Biochemist: The target is a putative effector protein from Ceratobasidium theobromae: MQLINFLAFVGTSFLALGGVQAAENFRATCKDIKLKSNTVLQASCQKADGKYSSSSLDLNKCIVNNNWKLQCQANGNFGNSCRNCSYQDFGALYCYCDPGSNFASINLDTCIGNNNGQLFCFL

The starting binder is an antibody Fv, numbered sequentially along each chain: VH: EVQLVQSGAEVKKPGSSVKVSCKASGYTFTSSVIHWVRQAPGQGLEWIGYIEPLNGEAKYAQKFQGRVTLTSDKSTSTAYMELSSLRSEDTAVYYCARHNVTNPSWKVWGQGTTVTVSS VL: DIQMTQSPSSLSASVGDRVTITCRASEHPNMLTSWYQQKPGKVPKLLIYNANNLAEGVPSRFSGSGSGTDFTLTISSLQPEDVATYYCQHSLLGPRTFGQGTRLEIK

Backbone model:
Amino acid sequence: MQLINFLAFVGTSFLALGGVQAAENFRATCKDIKLKSNTVLQASCQKADGKYSSSSLDLNKCIVNNNWKLQCQANGNFGNSCRNCSYQDFGALYCYCDPGSNFASINLDTCIGNNNGQLFCFL
Amino acid sequence: EVQLVQSGAEVKKPGSSVKVSCKASGYTFTSSVIHWVRQAPGQGLEWIGYIEPLNGEAKYAQKFQGRVTLTSDKSTSTAYMELSSLRSEDTAVYYCARHNVTNPSWKVWGQGTTVTVSS
Amino acid sequence: DIQMTQSPSSLSASVGDRVTITCRASEHPNMLTSWYQQKPGKVPKLLIYNANNLAEGVPSRFSGSGSGTDFTLTISSLQPEDVATYYCQHSLLGPRTFGQGTRLEIK
Repeated sequence: MQLINFLAFVGTSFLALGGVQAAENFRATCKDIKLKSNTVLQASCQKADGKYSSSSLDLNKCIVNNNWKLQCQANGNFGNSCRNCSYQDFGALYCYCDPGSNFASINLDTCIGNNNGQLFCFL
Repeated sequence: EVQLVQSGAEVKKPGSSVKVSCKASGYTFTSSVIHWVRQAPGQGLEWIGYIEPLNGEAKYAQKFQGRVTLTSDKSTSTAYMELSSLRSEDTAVYYCARHNVTNPSWKVWGQGTTVTVSS
Repeated sequence: DIQMTQSPSSLSASVGDRVTITCRASEHPNMLTSWYQQKPGKVPKLLIYNANNLAEGVPSRFSGSGSGTDFTLTISSLQPEDVATYYCQHSLLGPRTFGQGTRLEIK
């Protein structure tokens, strides 16, 4: 019985940012996830009242490219050196990054959360 | 070490069902996707579908829609494939494979489960 | 759904030969293609990921290349242990389909 896992989505996150609900692992409470303009994550995210709202987040605020290792970092500006980025249907961000246009990836659930329907950098 | 260990071989009659398990270890179960693939004797690899443990979502190849159900149990880190209305052409080795979401390719495969459907 | 069409379906070559197997995707897979080796009675083994990256532990005689919709697996100098069936696969969104396989033998 893993009611606890679903309660983490609904009730186990502590309110820290002025919203009714804040949750790590945005994929647990967001749907219709896509990437625009190489760096902008868009999703429909669940609010504390259960309804969904549209949200966008510039991932440059959350991710750095450290020699083909994408990592969570405030204002990491990975888009300055990464191109041809795509969101995969399981939470991964795939890019080709300088130097050499090499493949780099990150599981976005490690850096991105949902605060009452709004995507934010969970660092 | 990352491992997928599948349940043992099955011999089934036409019209029955089979449920194959795939127990994962060595990684966070909800950070990856489990794909299912089969291979009939002398044939190529055929994708069946996937289960995403994080949210319980599954997708199926069109050929299997309606006959296959993919599920997972987070508490035991186990994925399941159930195939119903078995026919002789379902005789195959069934594999699970881990899709680490930061790597688009599948490095880790289960050992395979032979399912034999005999009249 | 992206379909992967492999060529040839079977191939016979001598030890030491350069072997090339090709795969064409019906739509652009954004370089997200893989190659697997399967020896008789064994599970598939990942050789190449993301079109041109060699998987850990794979001999350097294997290489991948390609762009757009056309991808190639090359064995620079065929060895006896390379007798296997080779499959390409795409890994871009949606169903993950395989090519039909290329059976490689030593003549």

Where does it sit?

Structural biologist: Across target strands bearing Y94, Y96 and F103, the loop holding D89 and F90, and helical R27. Residues without a chain label are the target's. All structures and binding outcomes here are computed, not measured.

Biochemist: Take heavy-chain H99->L and V101->I with light-chain P29->V and N30->G. Both heavy-chain residues touch F90, the valine also N107 and Y94. The proline has no steady partner; the asparagine makes a backbone hydrogen bond with Y96. Better or worse than the start?

Structural biologist: Far worse, as predicted. The heavy-chain contacts survive, but the Y96 bond goes, the pose shifts, and the light chain releases D89. Glycine may loosen CDR-L1, though no swap is isolated.

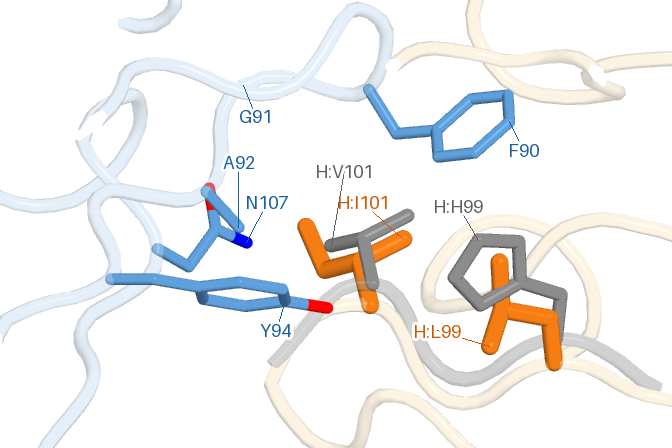
Heavy-chain V101->I and H99->L near F90, Y94 and N107, with old side chains gray, new ones orange and target residues blue. Only one of the repeated predictions is pictured each time, with dashes for its possible hydrogen bonds; the text counts only contacts that most of the models share.

Biochemist: Tell me what heavy-chain E52->S with light-chain N50->W does to affinity. The glutamate salt-bridges R27 and touches F90; the asparagine grazes F103.

Structural biologist: It lowers predicted affinity. Tryptophan rests against F103, but serine hardly reaches R27, and D89 trades light-chain R96 for heavy-chain K59. Losing the R27 charge pair probably outweighs the added packing.

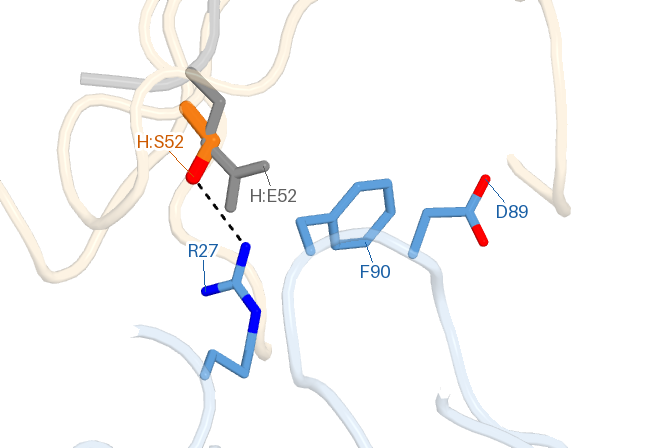
Heavy-chain E52->S near R27, D89 and F90.

Biochemist: Heavy-chain N55 skims R27, and heavy-chain H99 touches F90. True or false: N55->Y with H99->Q changes binding very little.

Structural biologist: False; modelled binding improves, making this the running best. Tyrosine lies against R27, A28 and D109, hydrogen-bonding the last. Glutamine keeps F90 and hydrogen-bonds Y94, while heavy-chain Y50 engages D89. Either swap could help by combining packing with polar bonding.

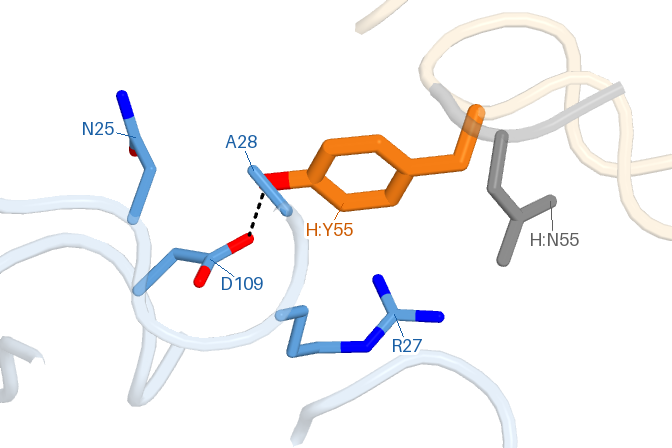
Heavy-chain N55->Y near N25, R27, A28 and D109.

Biochemist: Consider heavy-chain N103->R with light-chain N30->D, L93->D and R96->F. In order, the old residues graze Y94, bond with N84 and Y96, contact Q88 and D89, and salt-bridge D89. Keep or drop?

Structural biologist: Either way; predicted binding hardly shifts, so the running best stands. Arginine gains a backbone bond with Y94. The CDR-L3 aspartate bonds to D89's backbone but brings like charges together, and phenylalanine gives up the salt bridge. Heavy-chain K59 takes that over, perhaps compensating.

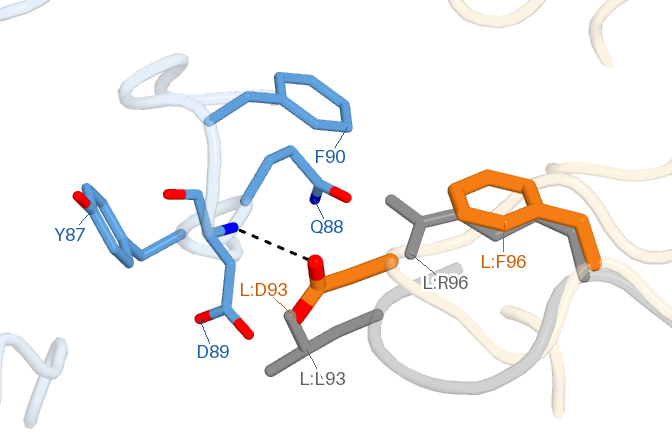
Light-chain L93->D and R96->F near Q88, D89 and F90.

Biochemist: Light-chain L93 contacts Q88 and D89, while light-chain G94 scarcely reaches D89. Does L93->I with G94->S improve binding?

Structural biologist: Yes, predicted binding rises, and both carry forward. Isoleucine has no lasting contact, but serine hydrogen-bonds D89, and heavy-chain K59 settles against that aspartate. A small hydroxyl plausibly suits the carboxylate better than leucine's hydrocarbon did.

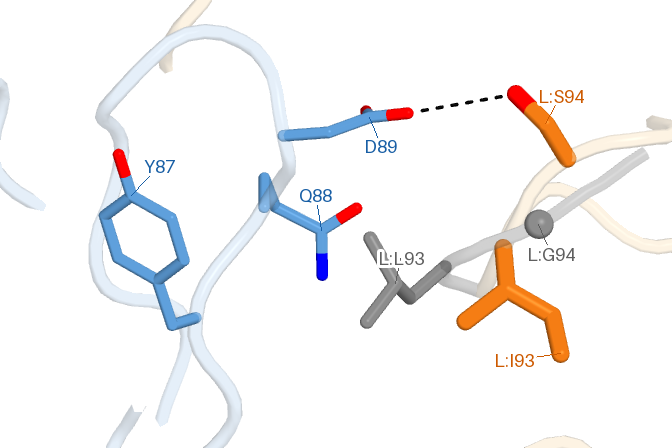
Light-chain L93->I and G94->S near Y87, Q88 and D89.

Biochemist: Can heavy-chain K59->Y with light-chain L32->W out-bind the running best? The lysine touches D89, the leucine Y94 and F103.

Structural biologist: No, it falls far short in the prediction. Tyrosine only brushes D89. Tryptophan adds Y96 to the leucine's partners, but light-chain N30 loses its bonds with N84 and Y96. The bulky ring may displace CDR-L1; losing the lysine could also matter.

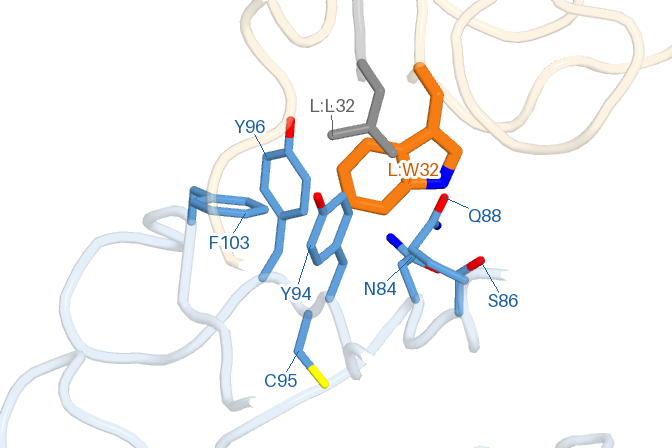
Light-chain L32->W near N84, Y94, Y96 and F103.

Biochemist: Would heavy-chain T102->G with light-chain L92->I bind better or worse? Threonine lies against I106 and N107, with a backbone bond to S105; leucine skims S86 and Q88.

Structural biologist: Worse, by the computation. Glycine keeps the backbone bond but loses the packing. Isoleucine gains contact with S86 and a backbone bond with Q88, apparently too little to offset an emptier, more flexible CDR-H3.

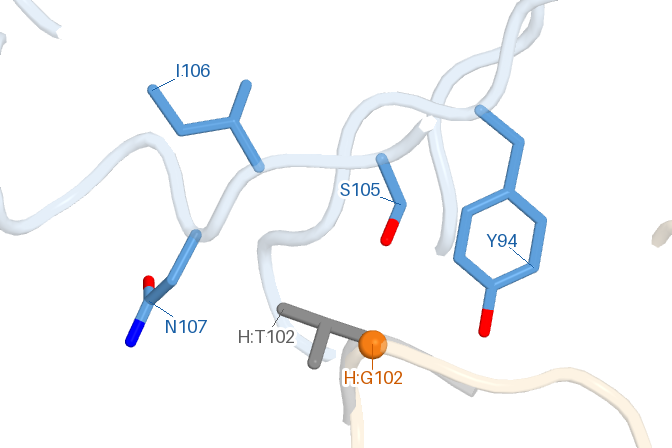
Heavy-chain T102->G near S105, I106 and N107.

Biochemist: What does heavy-chain Y50->R with light-chain N30->G do to affinity? Tyrosine rests on F90; asparagine bonds with N84 and Y96.

Structural biologist: Predicted affinity drops sharply. Arginine salt-bridges D89 but abandons F90, and glycine loses the asparagine's bonds. Both variants containing this glycine fare badly, which implicates it without isolating it.

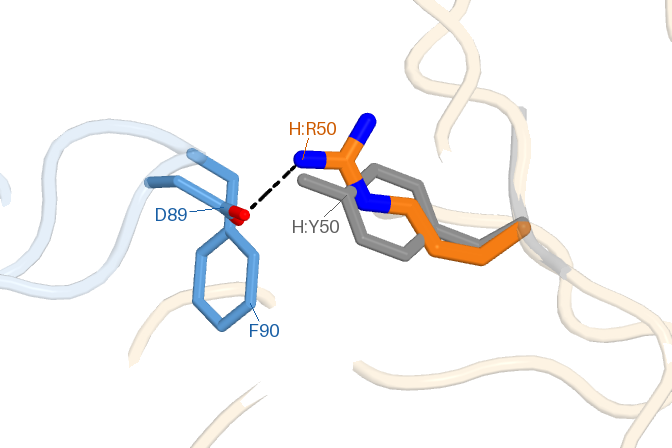
Heavy-chain Y50->R near D89 and F90.

Biochemist: Now heavy-chain L54->K and V101->I with light-chain M31->R and N52->K. Leucine grazes D109, valine contacts F90 and Y94, methionine brushes Y96, and asparagine has no steady partner. True or false: little changes.

Structural biologist: False; computed binding improves, giving a new running best. The heavy-chain lysine salt-bridges D109 and hydrogen-bonds N25, while isoleucine adds N107. Arginine lies along Y96 and hydrogen-bonds S101; the light-chain lysine stays unengaged. Long polar side chains seem to reach partners that hydrophobic ones couldn't use, though the credit can't be divided.

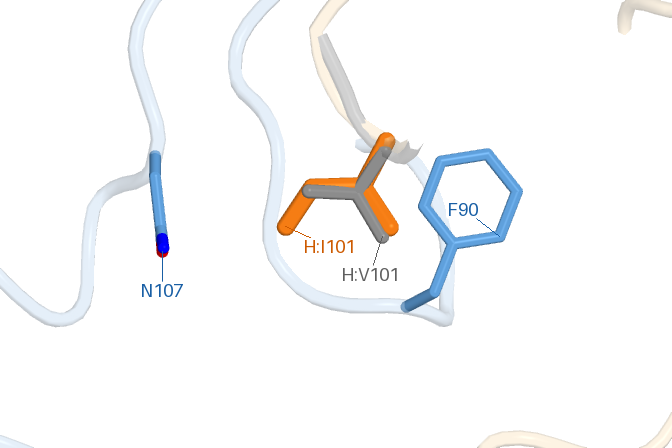
Heavy-chain V101->I near F90 and N107.

Biochemist: Would you keep light-chain R31->Q with R96->F? The first arginine holds Y96 and S101, the second Q88 and D89.

Structural biologist: Either way; expected binding is about level, so the running best stays. Both replacements make only glancing contact. Heavy-chain K59 pairs with D89 and light-chain L92 bonds with Q88, possibly covering the losses.

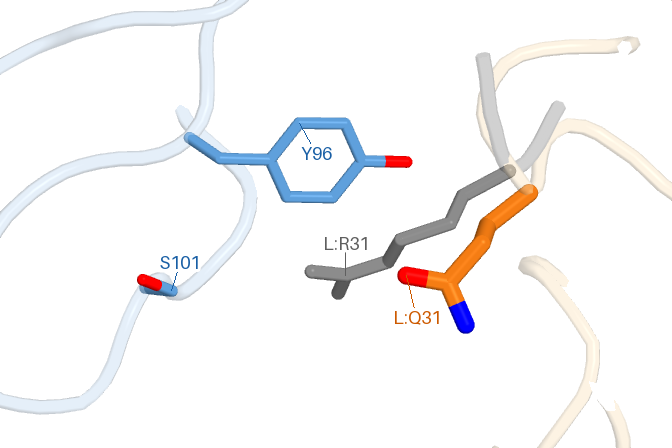
Light-chain R31->Q near Y96 and S101.

Biochemist: Does heavy-chain K54->E with light-chain L92->Y, I93->D and R96->Y help? Lysine holds N25 and D109, leucine skims S86 and Q88, isoleucine is unengaged, and arginine holds Q88 and D89.

Structural biologist: No, predicted binding stays about the same, and nothing carries forward. The new light-chain residues make little contact, and heavy-chain K59 again pairs with D89. Glutamate faces the like-charged D109; the contacts don't explain why that is tolerated.

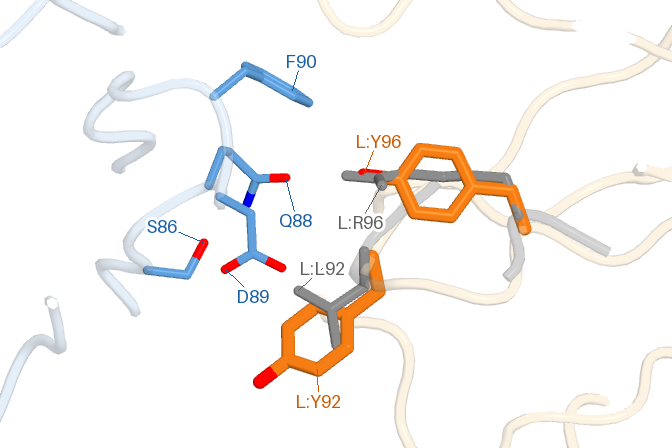
Light-chain R96->Y and L92->Y near S86, Q88, D89 and F90.

Biochemist: Can heavy-chain Y50->F with I101->L beat the running best? Both old residues touch F90; tyrosine also hydrogen-bonds D89, and isoleucine contacts N107 and Y94.

Structural biologist: No, it's a predicted tie, and isn't adopted. Phenylalanine lies against D89 and F90; leucine keeps F90 and the Y94 backbone bond but loses N107. Covering F90 seems more important than the hydroxyl.

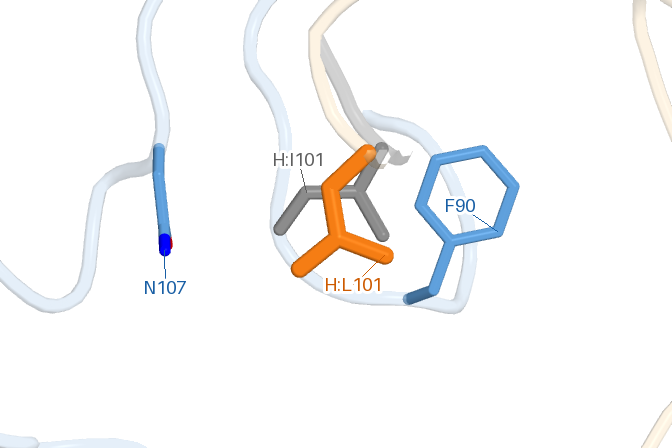
Heavy-chain I101->L near F90 and N107.

Biochemist: Heavy-chain Y50->H with Y55->E: better or worse? The first tyrosine engages D89 and F90, the second R27, A28 and D109.

Structural biologist: Worse, as modelled. Histidine scarcely reaches D89 or F90. Glutamate keeps R27 and A28 and takes over the N25 bond from heavy-chain K54, but sits near D109. Repulsion and thinner coverage of F90 may both contribute.

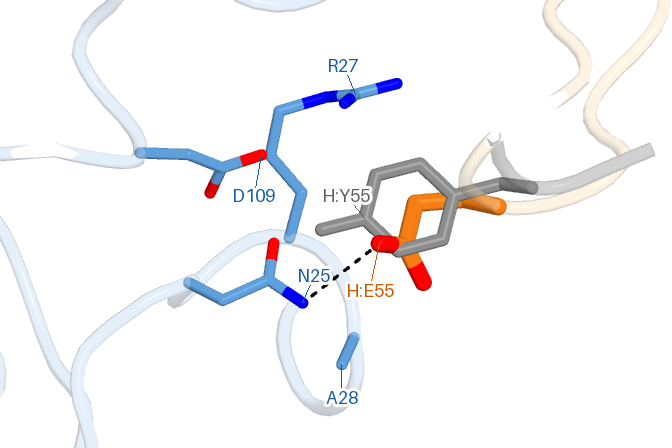
Heavy-chain Y55->E near N25, R27, A28 and D109.

Biochemist: Tell me what heavy-chain W106->L with light-chain R96->F does to affinity. Tryptophan has no stable target contact; arginine holds Q88 and D89.

Structural biologist: It lowers computed affinity. Leucine is also unengaged, and phenylalanine grazes F90. Heavy-chain Q99 and I101 lose their bonds with Y94, and the isoleucine leaves F90. Since the light-chain swap appears in variants that tie, I infer that the tryptophan braces CDR-H3.

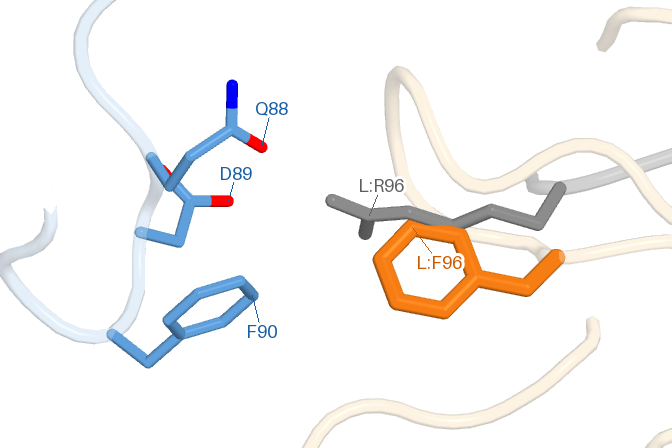
Light-chain R96->F near Q88, D89 and F90.

Biochemist: Which design comes out best?

Structural biologist: The one with heavy-chain L54->K, N55->Y, H99->Q and V101->I, plus light-chain M31->R, N52->K, L93->I and G94->S, predicted to bind far better than the start: VH: EVQLVQSGAEVKKPGSSVKVSCKASGYTFTSSVIHWVRQAPGQGLEWIGYIEPKYGEAKYAQKFQGRVTLTSDKSTSTAYMELSSLRSEDTAVYYCARQNITNPSWKVWGQGTTVTVSS VL: DIQMTQSPSSLSASVGDRVTITCRASEHPNRLTSWYQQKPGKVPKLLIYNAKNLAEGVPSRFSGSGSGTDFTLTISSLQPEDVATYYCQHSLISPRTFGQGTRLEIK

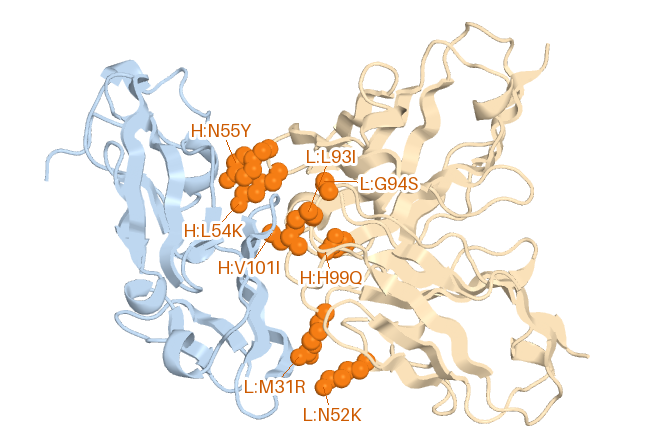
The final complex, with the target pale blue, the binder pale orange and side chains that differ from the start as orange spheres.

Biochemist: So what does this target want?

Structural biologist: The predictions favor surrounding F90 with tyrosine or phenylalanine at heavy-chain 50 and a branched hydrophobe at heavy-chain 101. Around R27 and D109, they favor heavy-chain E52 and Y55. Along the strands, they favor heavy-chain Q99 and T102, apparently supported by heavy-chain W106, and a small hydrogen-bonding residue at light-chain 30. D89 suits polar or positive partners, though these can trade places, and the positive charges at heavy-chain 54 and light-chain 31 and 96 look replaceable.

Because the swaps come in groups, the warnings are inferences: avoid glycine at light-chain 30 or heavy-chain 102, a bulky ring at light-chain 32, arginine or histidine at heavy-chain 50, an acid at heavy-chain 55, and shrinking heavy-chain 52 or 106.